Q: An arginine on a strand, flanked by proline-rich loops, marks this site on mouse laminin subunit gamma-3 (Lamc3). How does the starting antibody Fv sit there?

Target: HIRSDFRHGAGGWQIRSMGVSKRPLQWSQSGLLLGLRGGEELSAPKKFLGDQRLSYGQPVILTLQVPPGGSPPPIQLRLEGAGLALSLRPSSLPSPQDTRQPRRVQLQFLLQETSEEAESPLPTFHFQRLLSNLTALSIWTSGQGPGHSGQVLLCEVQLTSAWPQRELAPPASWVET

Starting Fv: VH: EVQLVESGGGLVQPGGSLRLSCAASGFTVSRYYMNWVRQAPGKGLEWVSIISSGGSTYYASWAKGRFTISRDNSKNTLYLQMNSLRAEDTAVYYCARGRYSWDSGMDVWGQGTLVTVSS VL: AYDMTQSPSTLSASVGDRVTITCQASQSIGSWLAWYQQKPGKAPKLLIHKASSLESGVPSRFKGSGSGTEFTLTISSLQPDDFATYYCQQYYSYSPETYTFGGGTKVEIK

This is the structural model for those sequences.
Amino acid sequence: HIRSDFRHGAGGWQIRSMGVSKRPLQWSQSGLLLGLRGGEELSAPKKFLGDQRLSYGQPVILTLQVPPGGSPPPIQLRLEGAGLALSLRPSSLPSPQDTRQPRRVQLQFLLQETSEEAESPLPTFHFQRLLSNLTALSIWTSGQGPGHSGQVLLCEVQLTSAWPQRELAPPASWVET
Amino acid sequence: EVQLVESGGGLVQPGGSLRLSCAASGFTVSRYYMNWVRQAPGKGLEWVSIISSGGSTYYASWAKGRFTISRDNSKNTLYLQMNSLRAEDTAVYYCARGRYSWDSGMDVWGQGTLVTVSS
Amino acid sequence: AYDMTQSPSTLSASVGDRVTITCQASQSIGSWLAWYQQKPGKAPKLLIHKASSLESGVPSRFKGSGSGTEFTLTISSLQPDDFATYYCQQYYSYSPETYTFGGGTKVEIK
């Protein structure tokens, strides 16, 4: 698995706007402040990029901290690779919980064409081609949450893999075509 | 053309069961958040249940344990199984498509199917 | 739970009037609110999403505004086709076990 937990800084994450990062992230040991302005994305560092075909059919997991009385804003995961671009919506909704206390919430984005936010998702072959040379992974919202957007923290990002990352070449039958 | 068509409503006795169907055309149900919403005669809209694109299901508290939302992707059809029906379940039941993401509301609705629970 | 209080429950108006319908959330829901129009015997029709974004094909006389806890739907010059019932709906919370719709506002001719 590939992970950012922000205990030692912003982990190489940047705000991306129109292809140019212009303002610094706000972060703490508890996470990144998820307060994006219109047209901004939270862009992942290079360890999440490159050949990520082992993550096909596996989730990207976001752990958020939501303040009392709040909910996470609508979030999409944007992917770019091999000249293709797409957005994913969460594959599951968080369980209902007592909102009177601060809480941690996990959102899962299944890396599969069934999670695309599009009328005509990519065929499986093209989705996997995108993952073979991933050039961007970004967190996008359609807007900020009400008055509390500066209080939602991104605590962890995990890219799940079917095989241990960095140790062994995957079986040829799984990744070769 | 994008369309939703409900069926399976009718008259049923208290304690009975019905299965509602919602046939979709012009889009793939598994790519959207699909909802059931009901409206008792002369009353307002009441949300019943949702199934996410990933298959997670959620229910209004009064429906939990009695109603089950499901889908059959090969038939592009949404279902609502209603058990232990009561008089207060009498309503027109609509299926509705949640567009992409949470920020769009329910942009496509069926015509509704009437469920009447009466002894 | 995000209770939605809609007012008024009934509104009488004449063609050409400016009509305002209010929806109030028990807790902040940001801009994640939709407005629907429903005519007798018909399914609801989405008018506005995200508090102020007009759906394609909806006349420009409809305007949504507000954020947080208070939202309004305004019809700038009421037309005969606008006599209907209007509902607000929150979609901010992932906890849809309770009311996600307002009680409705019936706009009648008078």
């Amino acid at each position: 698995h590939i992970r950012s937990d922000f205990r030692h800084g912003a982990g190489g994450w940047q705000i991306r706007s129109m292809g140019v990062s212009k303002r610094p992230l706000q972060w703490s040991q508890s996470g990144l402040l998820l307060g994006l302005r219109g047209g901004e994305e939270l862009s992942a560092p290079k360890k999440f990029l490159g050949d990520q075909r082992l993550s096909y059919g596996q989730p990207v997991i976001l752990t958020l901290q939501v303040p009392p009385g709040g909910s996470p804003p609508p979030i999409q995961l944007r992917l770019e690779g091999a000249g293709l671009a797409l957005s994913l919506r969460p594959s599951s909704l968080p369980s209902p919980q007592d909102t009177r206390q601060p809480r941690r919430v996990q959102l899962q984005f299944l890396l599969q064409e069934t999670s695309e936010e599009a009328e005509s998702p990519l065929p499986t072959f093209h989705f996997q081609r995108l993952l073979s040379n991933l050039t961007a992974l970004s967190i996008w919202t359609s807007g900020q949450g009400p008055g509390h957007s500066g209080q939602v923290l991104l605590c962890e990002v995990q890219l799940t893999s079917a095989w241990p990352q960095r140790e062994l070449a995957p079986p040829a039958s799984w990744v070769e075509t | 053309e994008v369309q939703l068509v409900e069926s399976g409503g009718g008259l049923v006795q208290p304690g009975g069961s019905l299965r509602l169907s919602c046939a979709a055309s012009g889009f793939t149900v598994s790519r959207y958040y699909m909802n059931w919403v009901r409206q008792a005669p002369g009353k307002g809209l009441e949300w019943v249940s949702i199934i996410s694109s990933g298959g997670s299901t959620y229910y209004a508290s009064w429906a939990k344990g009695r109603f089950t939302i499901s889908r059959d992707n090969s038939k592009n059809t949404l279902y609502l199984q209603m058990n232990s029906l009561r008089a207060e379940d009498t309503a027109v039941y609509y299926c509705a498509r949640g567009r992409y993401s949470w920020d769009s509301g329910m942009d496509v609705w069926g015509q509704g199917t009437l469920v009447t629970v009466s002894s | 739970a995000y209770d939605m209080t809609q007012s008024p429950s009934t509104l009488s108006a004449s063609v050409g009037d400016r009509v305002t319908i209010t929806c109030q959330a028990s807790q902040s829901i940001g801009s994640w609110l939709a407005w629907y129009q429903q005519k007798p015997g018909k399914a609801p029709k989405l008018l506005i999403h995200k508090a102020s974004s007009l759906e394609s094909g909806v006349p420009s006389r409809f305007k949504g505004s507000g954020s947080g806890t208070e939202f309004t739907l305004t019809i700038s010059s009421l037309q005969p086709d606008d006599f209907a019932t209007y509902y607000c709906q929150q979609y901010y919370s992932y906890s849809p076990e309770t009311y996600t719709f307002g009680g409705g506002t019936k706009v009648e001719i008078k």

A: It has no reliable placement. All structures and binding outcomes here are computed predictions, not measurements. Numbering runs sequentially along each chain, and each round edits the template, the best design so far.

Q: Round one combines heavy-chain Tyr33Met with light-chain Ile29Asn/Gly30Trp/Trp32Thr/Glu97Asp. What happens?

A: The old residues, in CDR-H1, L1 and L3, have no dependable contacts. The model finds binding just as unlikely afterward and still cannot place the antibody, so the template stays.

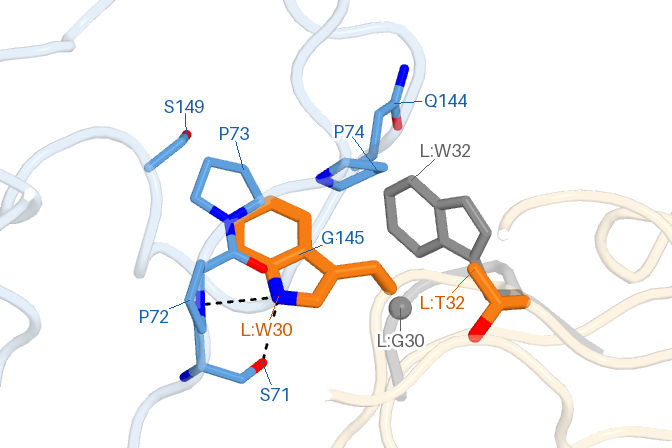
Light-chain Gly30Trp/Trp32Thr near target Pro72, Pro74 and Gln144, with the old binder overlaid on the new pose (old side chains gray, new orange, target blue). These views use one predicted model apiece and draw its polar contacts as dashes; a bond that most other predictions lack is treated as absent in the text.

Q: What about heavy-chain Gly98Ser/Arg99Gly/Ser101Arg, in CDR-H3?

A: These positions also begin without defined partners. Predicted binding is equally poor, the placement remains uncertain, and the edits are dropped.

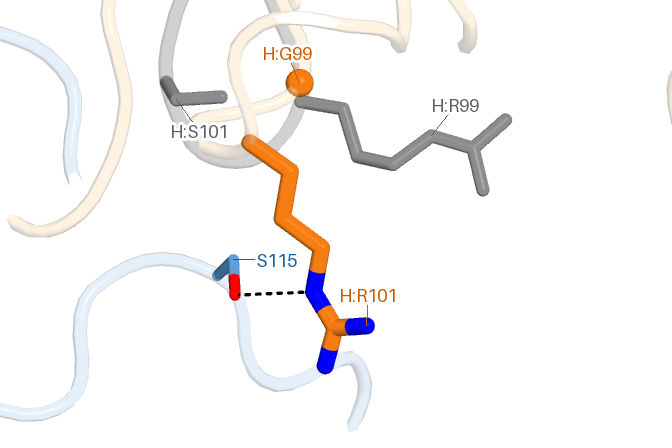
Heavy-chain Arg99Gly/Ser101Arg near target Ser115, with the old binder overlaid on the new pose.

Q: And heavy-chain Gly98Glu/Arg99Gly/Tyr100Arg/Asp103Tyr/Ser104Glu, in that same unplaced loop?

A: This design is far more likely to bind, by the model, and becomes the template. Heavy-chain Glu98 forms a salt bridge with target Arg89, which also hydrogen-bonds to the heavy-chain Gly99 backbone. Heavy-chain Arg100 rests against target Glu116. Heavy-chain Tyr103 lies against target Pro74, Ile75 and Arg89, hydrogen-bonding to the isoleucine's backbone, while heavy-chain Glu104 finds no lasting partner. The rearranged charges plausibly complement the target's, though no single edit can take the credit.

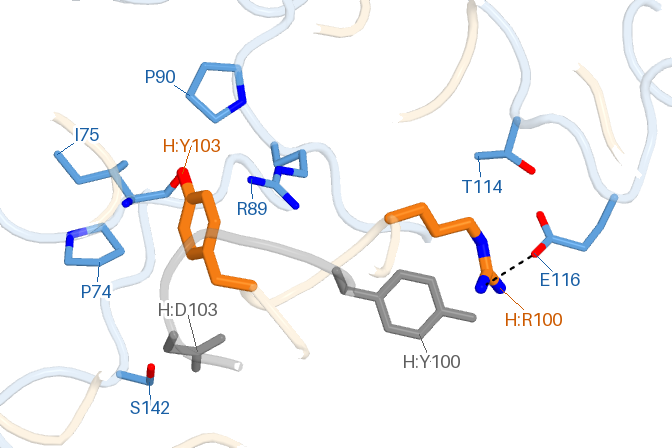
Heavy-chain Tyr100Arg/Asp103Tyr with target Pro74, Ile75, Arg89 and Glu116.

Q: What does light-chain Ser95Glu/Pro96Asn do in CDR-L3?

A: The serine only grazes target Ser71, and the proline has no regular partner. The edited design is predicted to bind much more tightly and becomes the template. Light-chain Glu95 sits against target Pro72 and forms a salt bridge with target Arg103, while light-chain Asn96 hydrogen-bonds to the target Gln97 backbone. These gains apparently outweigh a lost hydrogen bond between heavy-chain Tyr58 and the target Leu93 backbone.

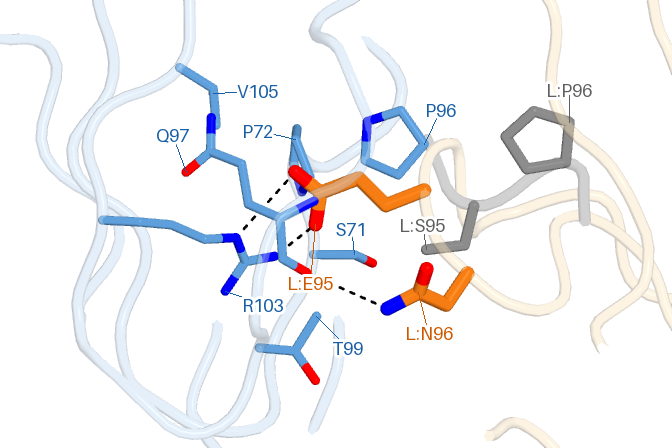
Light-chain Ser95Glu/Pro96Asn with target Pro72, Gln97 and Arg103.

Q: How does heavy-chain Tyr103Phe/Val108Ile fare with light-chain Lys50Arg/Tyr94Phe/Tyr99His?

A: Heavy-chain Tyr103 touches target Pro74, Ile75, Gln76, Arg89 and Pro90, while heavy-chain Val108 has no partner. Light-chain Tyr94 covers target Pro72, Pro74 and Leu93, and light-chain Lys50 and Tyr99 brush target Trp140 and Arg89, respectively.

The set is predicted to be harmful and is dropped. Light-chain Arg50 hydrogen-bonds to target Gln76, and light-chain Phe94 meets target Pro72, Leu93, Pro94 and Leu107. However, heavy-chain Phe103 keeps only target Pro74 and Arg89, and lacks the hydroxyl for the backbone bond. With so many edits, the cause stays open.

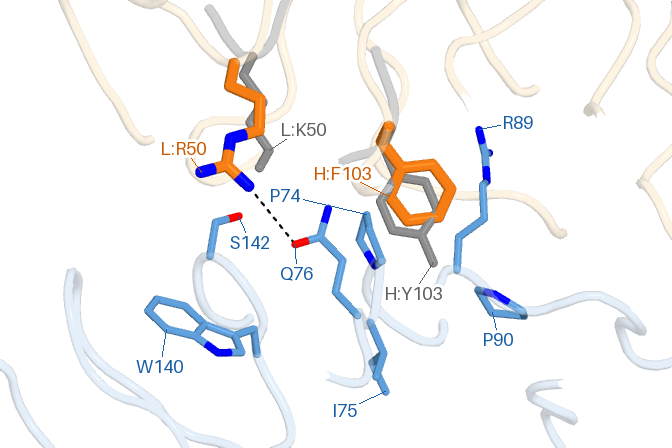
Heavy-chain Tyr103Phe and light-chain Lys50Arg with target Pro74, Gln76, Arg89 and Trp140.

Q: Suppose heavy-chain Tyr103Phe/Gly105Met accompanies light-chain Tyr94Phe?

A: Both tyrosines start as just described, and the glycine has no consistent contact. Predicted binding is slightly weaker, so the template stands. The antibody shifts: heavy-chain Phe103 meets target Pro74, Gln76, Trp140 and Ser142, while heavy-chain Trp102 leaves target Gln76 and Ser87. Light-chain Phe94 sits as in the previous round, and the methionine finds no partner. The new packing may not quite replace the old.

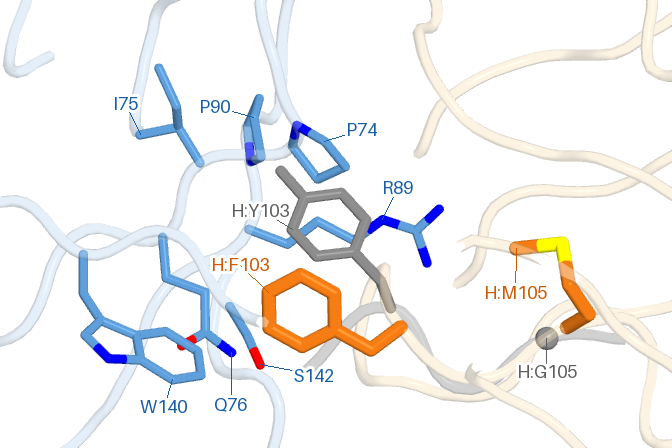
Heavy-chain Tyr103Phe/Gly105Met with target Pro74, Gln76, Trp140 and Ser142.

Q: What about light-chain Tyr94Phe alone, where the tyrosine touches target Pro72, Pro74 and Leu93?

A: It is predicted to be harmless but no improvement, and is not kept. In a shifted pose, the ring retains only target Leu93, while heavy-chain Arg97 gains a salt bridge to target Glu116. The hydroxyl seems dispensable.

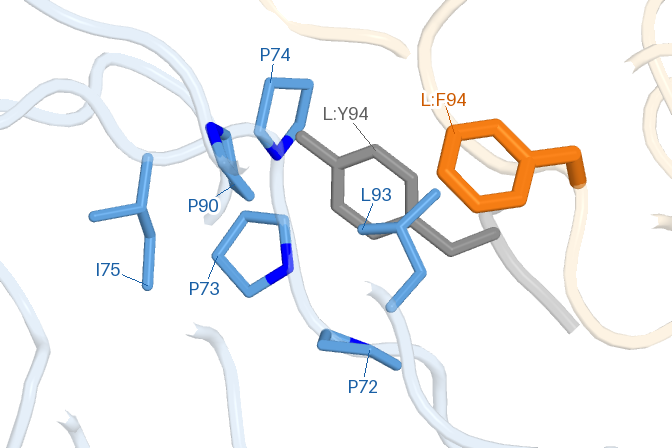
Light-chain Tyr94Phe with target Pro72, Pro74 and Leu93.

Q: And heavy-chain Ser101Lys with light-chain Glu95Ser/Asn96Pro?

A: Heavy-chain Ser101 skims target Ser87, Glu116 and Glu117, and the light-chain pair holds target Pro72, Gln97 and Arg103. This design is less likely to bind, by the model, and is set aside. The lysine reaches target Glu117, the restored serine's backbone bonds to target Ser71, and the proline grazes target Thr99. Undoing round four probably explains the decline, although the lysine's effect is not separated.

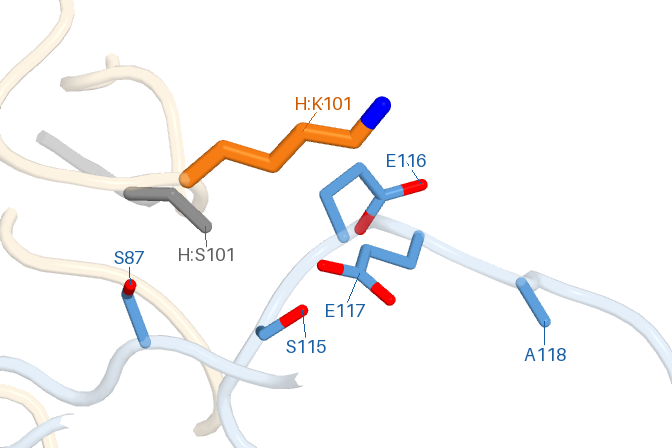
Heavy-chain Ser101Lys with target Ser87, Glu116 and Glu117.

Q: What comes of heavy-chain Ile50Phe/Tyr103Phe with light-chain Tyr94Phe?

A: The isoleucine, in CDR-H2, makes no lasting contact, while both tyrosines lie around target Pro74 as before. The combination is predicted to be helpful and becomes the template. Heavy-chain Phe50 reaches target Leu93, light-chain Phe94 meets target Pro72, Leu93, Pro94 and Leu107, and heavy-chain Phe103 keeps target Pro74 and Arg89. Light-chain Asn96 now hydrogen-bonds to target Thr99.

Enclosing the nonpolar leucine between rings may be the benefit, since the tyrosine edits bring no gain in earlier rounds. Still, heavy-chain Ile50Phe is not tested alone.

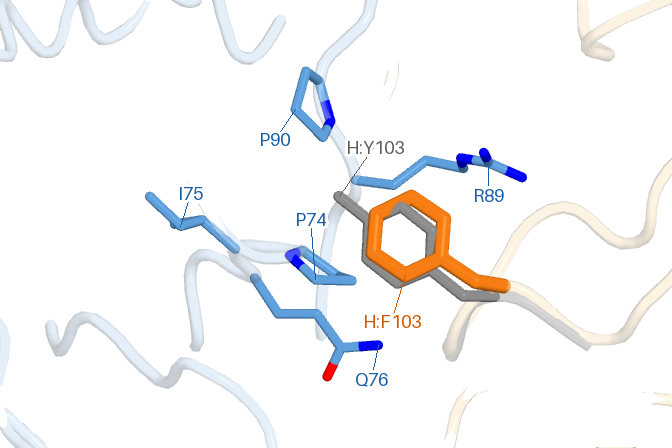
Heavy-chain Tyr103Phe with target Pro74, Ile75 and Arg89.

Q: How about heavy-chain Val108Ile with light-chain Tyr99His?

A: The valine has no partner, and the tyrosine just brushes target Arg89. Predicted binding is about unchanged, so the template stays. Neither new side chain engages the target, which may explain the tolerance.

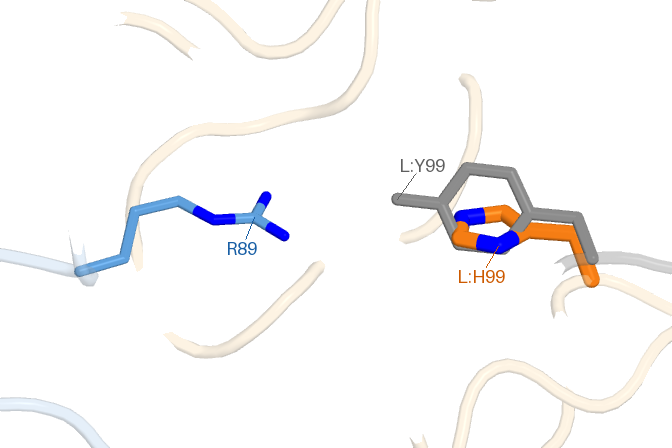
Light-chain Tyr99His near target Arg89.

Q: What follows from heavy-chain Gly54Tyr/Phe103Tyr with light-chain Phe94Leu?

A: The glycine, in CDR-H2, shares a backbone-to-backbone hydrogen bond with target Ser91, and the phenylalanines sit as in round nine. The model makes this design far less likely to bind, and it is discarded. No reliable placement survives. A bulky ring may distort the glycine's turn, or leucine may fill the nonpolar patch poorly. The restored tyrosine is less suspect, since earlier templates accommodate it.

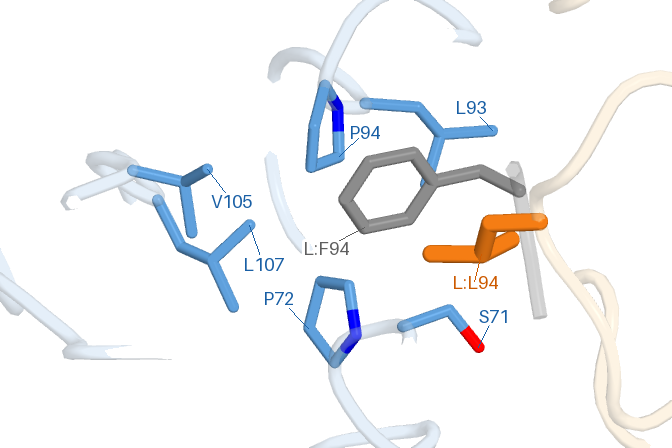
Light-chain Phe94Leu with target Pro72, Leu93, Pro94 and Leu107.

Q: And heavy-chain Val108Ile with light-chain Thr100Ala?

A: Neither old residue consistently touches the target. The pair is predicted to be harmful, with some doubt, and is not kept. The replacements make no lasting contact either, yet heavy-chain Arg100 loses contacts with target Thr114, Ser115 and Glu116. Any effect is presumably indirect.

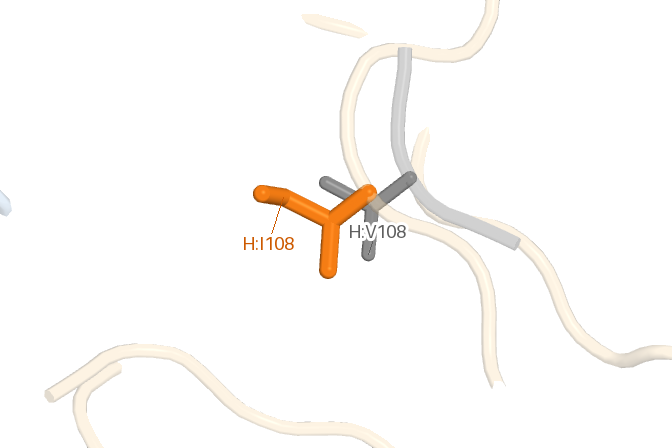
Heavy-chain Val108Ile, with no target residue near enough to draw.

Q: What about heavy-chain Met106Phe with light-chain Glu97Val/Tyr99Trp?

A: Only the tyrosine reaches the target, faintly, at Arg89. The design is predicted to bind more weakly, leaving the template in place. None of the new residues holds the target, and the salt bridge from heavy-chain Glu98 to target Arg89 disappears. Larger rings may reshape the neighboring loops.

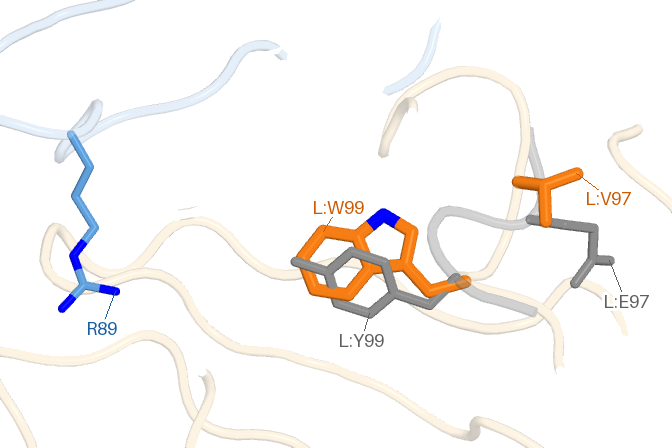
Light-chain Glu97Val/Tyr99Trp near target Arg89.

Q: What does heavy-chain Gly105Ala do?

A: This CDR-H3 glycine has no stable target contact. The edit is predicted to be neutral and is not carried forward. Alanine also lacks a partner, and although contacts shuffle elsewhere, its methyl group seems tolerated.

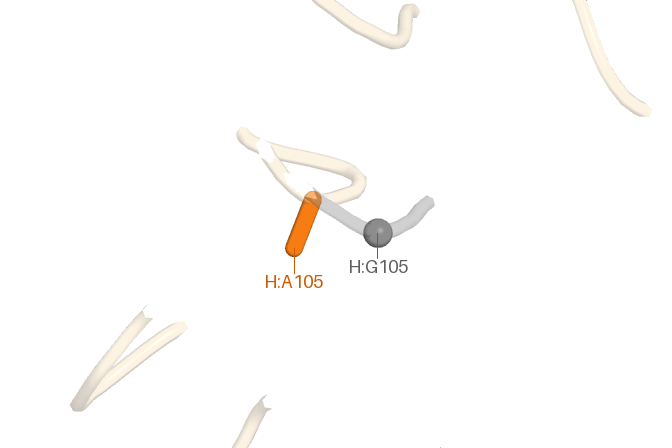
Heavy-chain Gly105Ala, with no target residue within drawing range.

Q: Which design is best overall?

A: The round-nine template, with heavy-chain Ile50Phe/Gly98Glu/Arg99Gly/Tyr100Arg/Asp103Phe/Ser104Glu and light-chain Tyr94Phe/Ser95Glu/Pro96Asn. It is predicted to bind far more tightly than the start, with moderate confidence in its interface.

Final Fv: VH: EVQLVESGGGLVQPGGSLRLSCAASGFTVSRYYMNWVRQAPGKGLEWVSFISSGGSTYYASWAKGRFTISRDNSKNTLYLQMNSLRAEDTAVYYCAREGRSWFEGMDVWGQGTLVTVSS VL: AYDMTQSPSTLSASVGDRVTITCQASQSIGSWLAWYQQKPGKAPKLLIHKASSLESGVPSRFKGSGSGTEFTLTISSLQPDDFATYYCQQYYSFENETYTFGGGTKVEIK

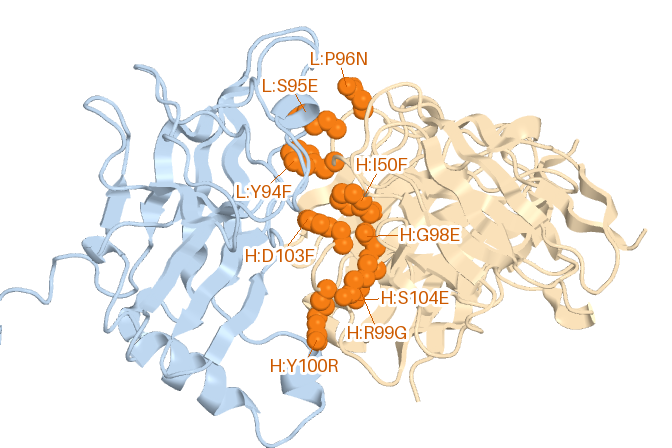
The final complex, with the target pale blue, the binder pale orange and side chains that differ from the start as orange spheres.

Q: What does this target want from a binder?

A: The predictions favor matched charges around an aromatic center. Glutamates at heavy-chain 98 and light-chain 95 pair with target Arg89 and Arg103, respectively, and heavy-chain Arg100 pairs with target Glu116. Rings at heavy-chain 50 and light-chain 94 surround target Leu93, heavy-chain Phe103 covers target Pro74, and heavy-chain Trp102 lies against target Gln76, Arg78 and Trp140. Glycines at heavy-chain 54 and 99 supply backbone hydrogen bonds, and light-chain Asn96 adds a polar contact.

They disfavor sets that remove the light-chain 95 acid, combine bulk at heavy-chain 54 with loss of the light-chain 94 ring, or enlarge residues behind the contact surface. Most of these preferences come from grouped edits, so they are best applied together.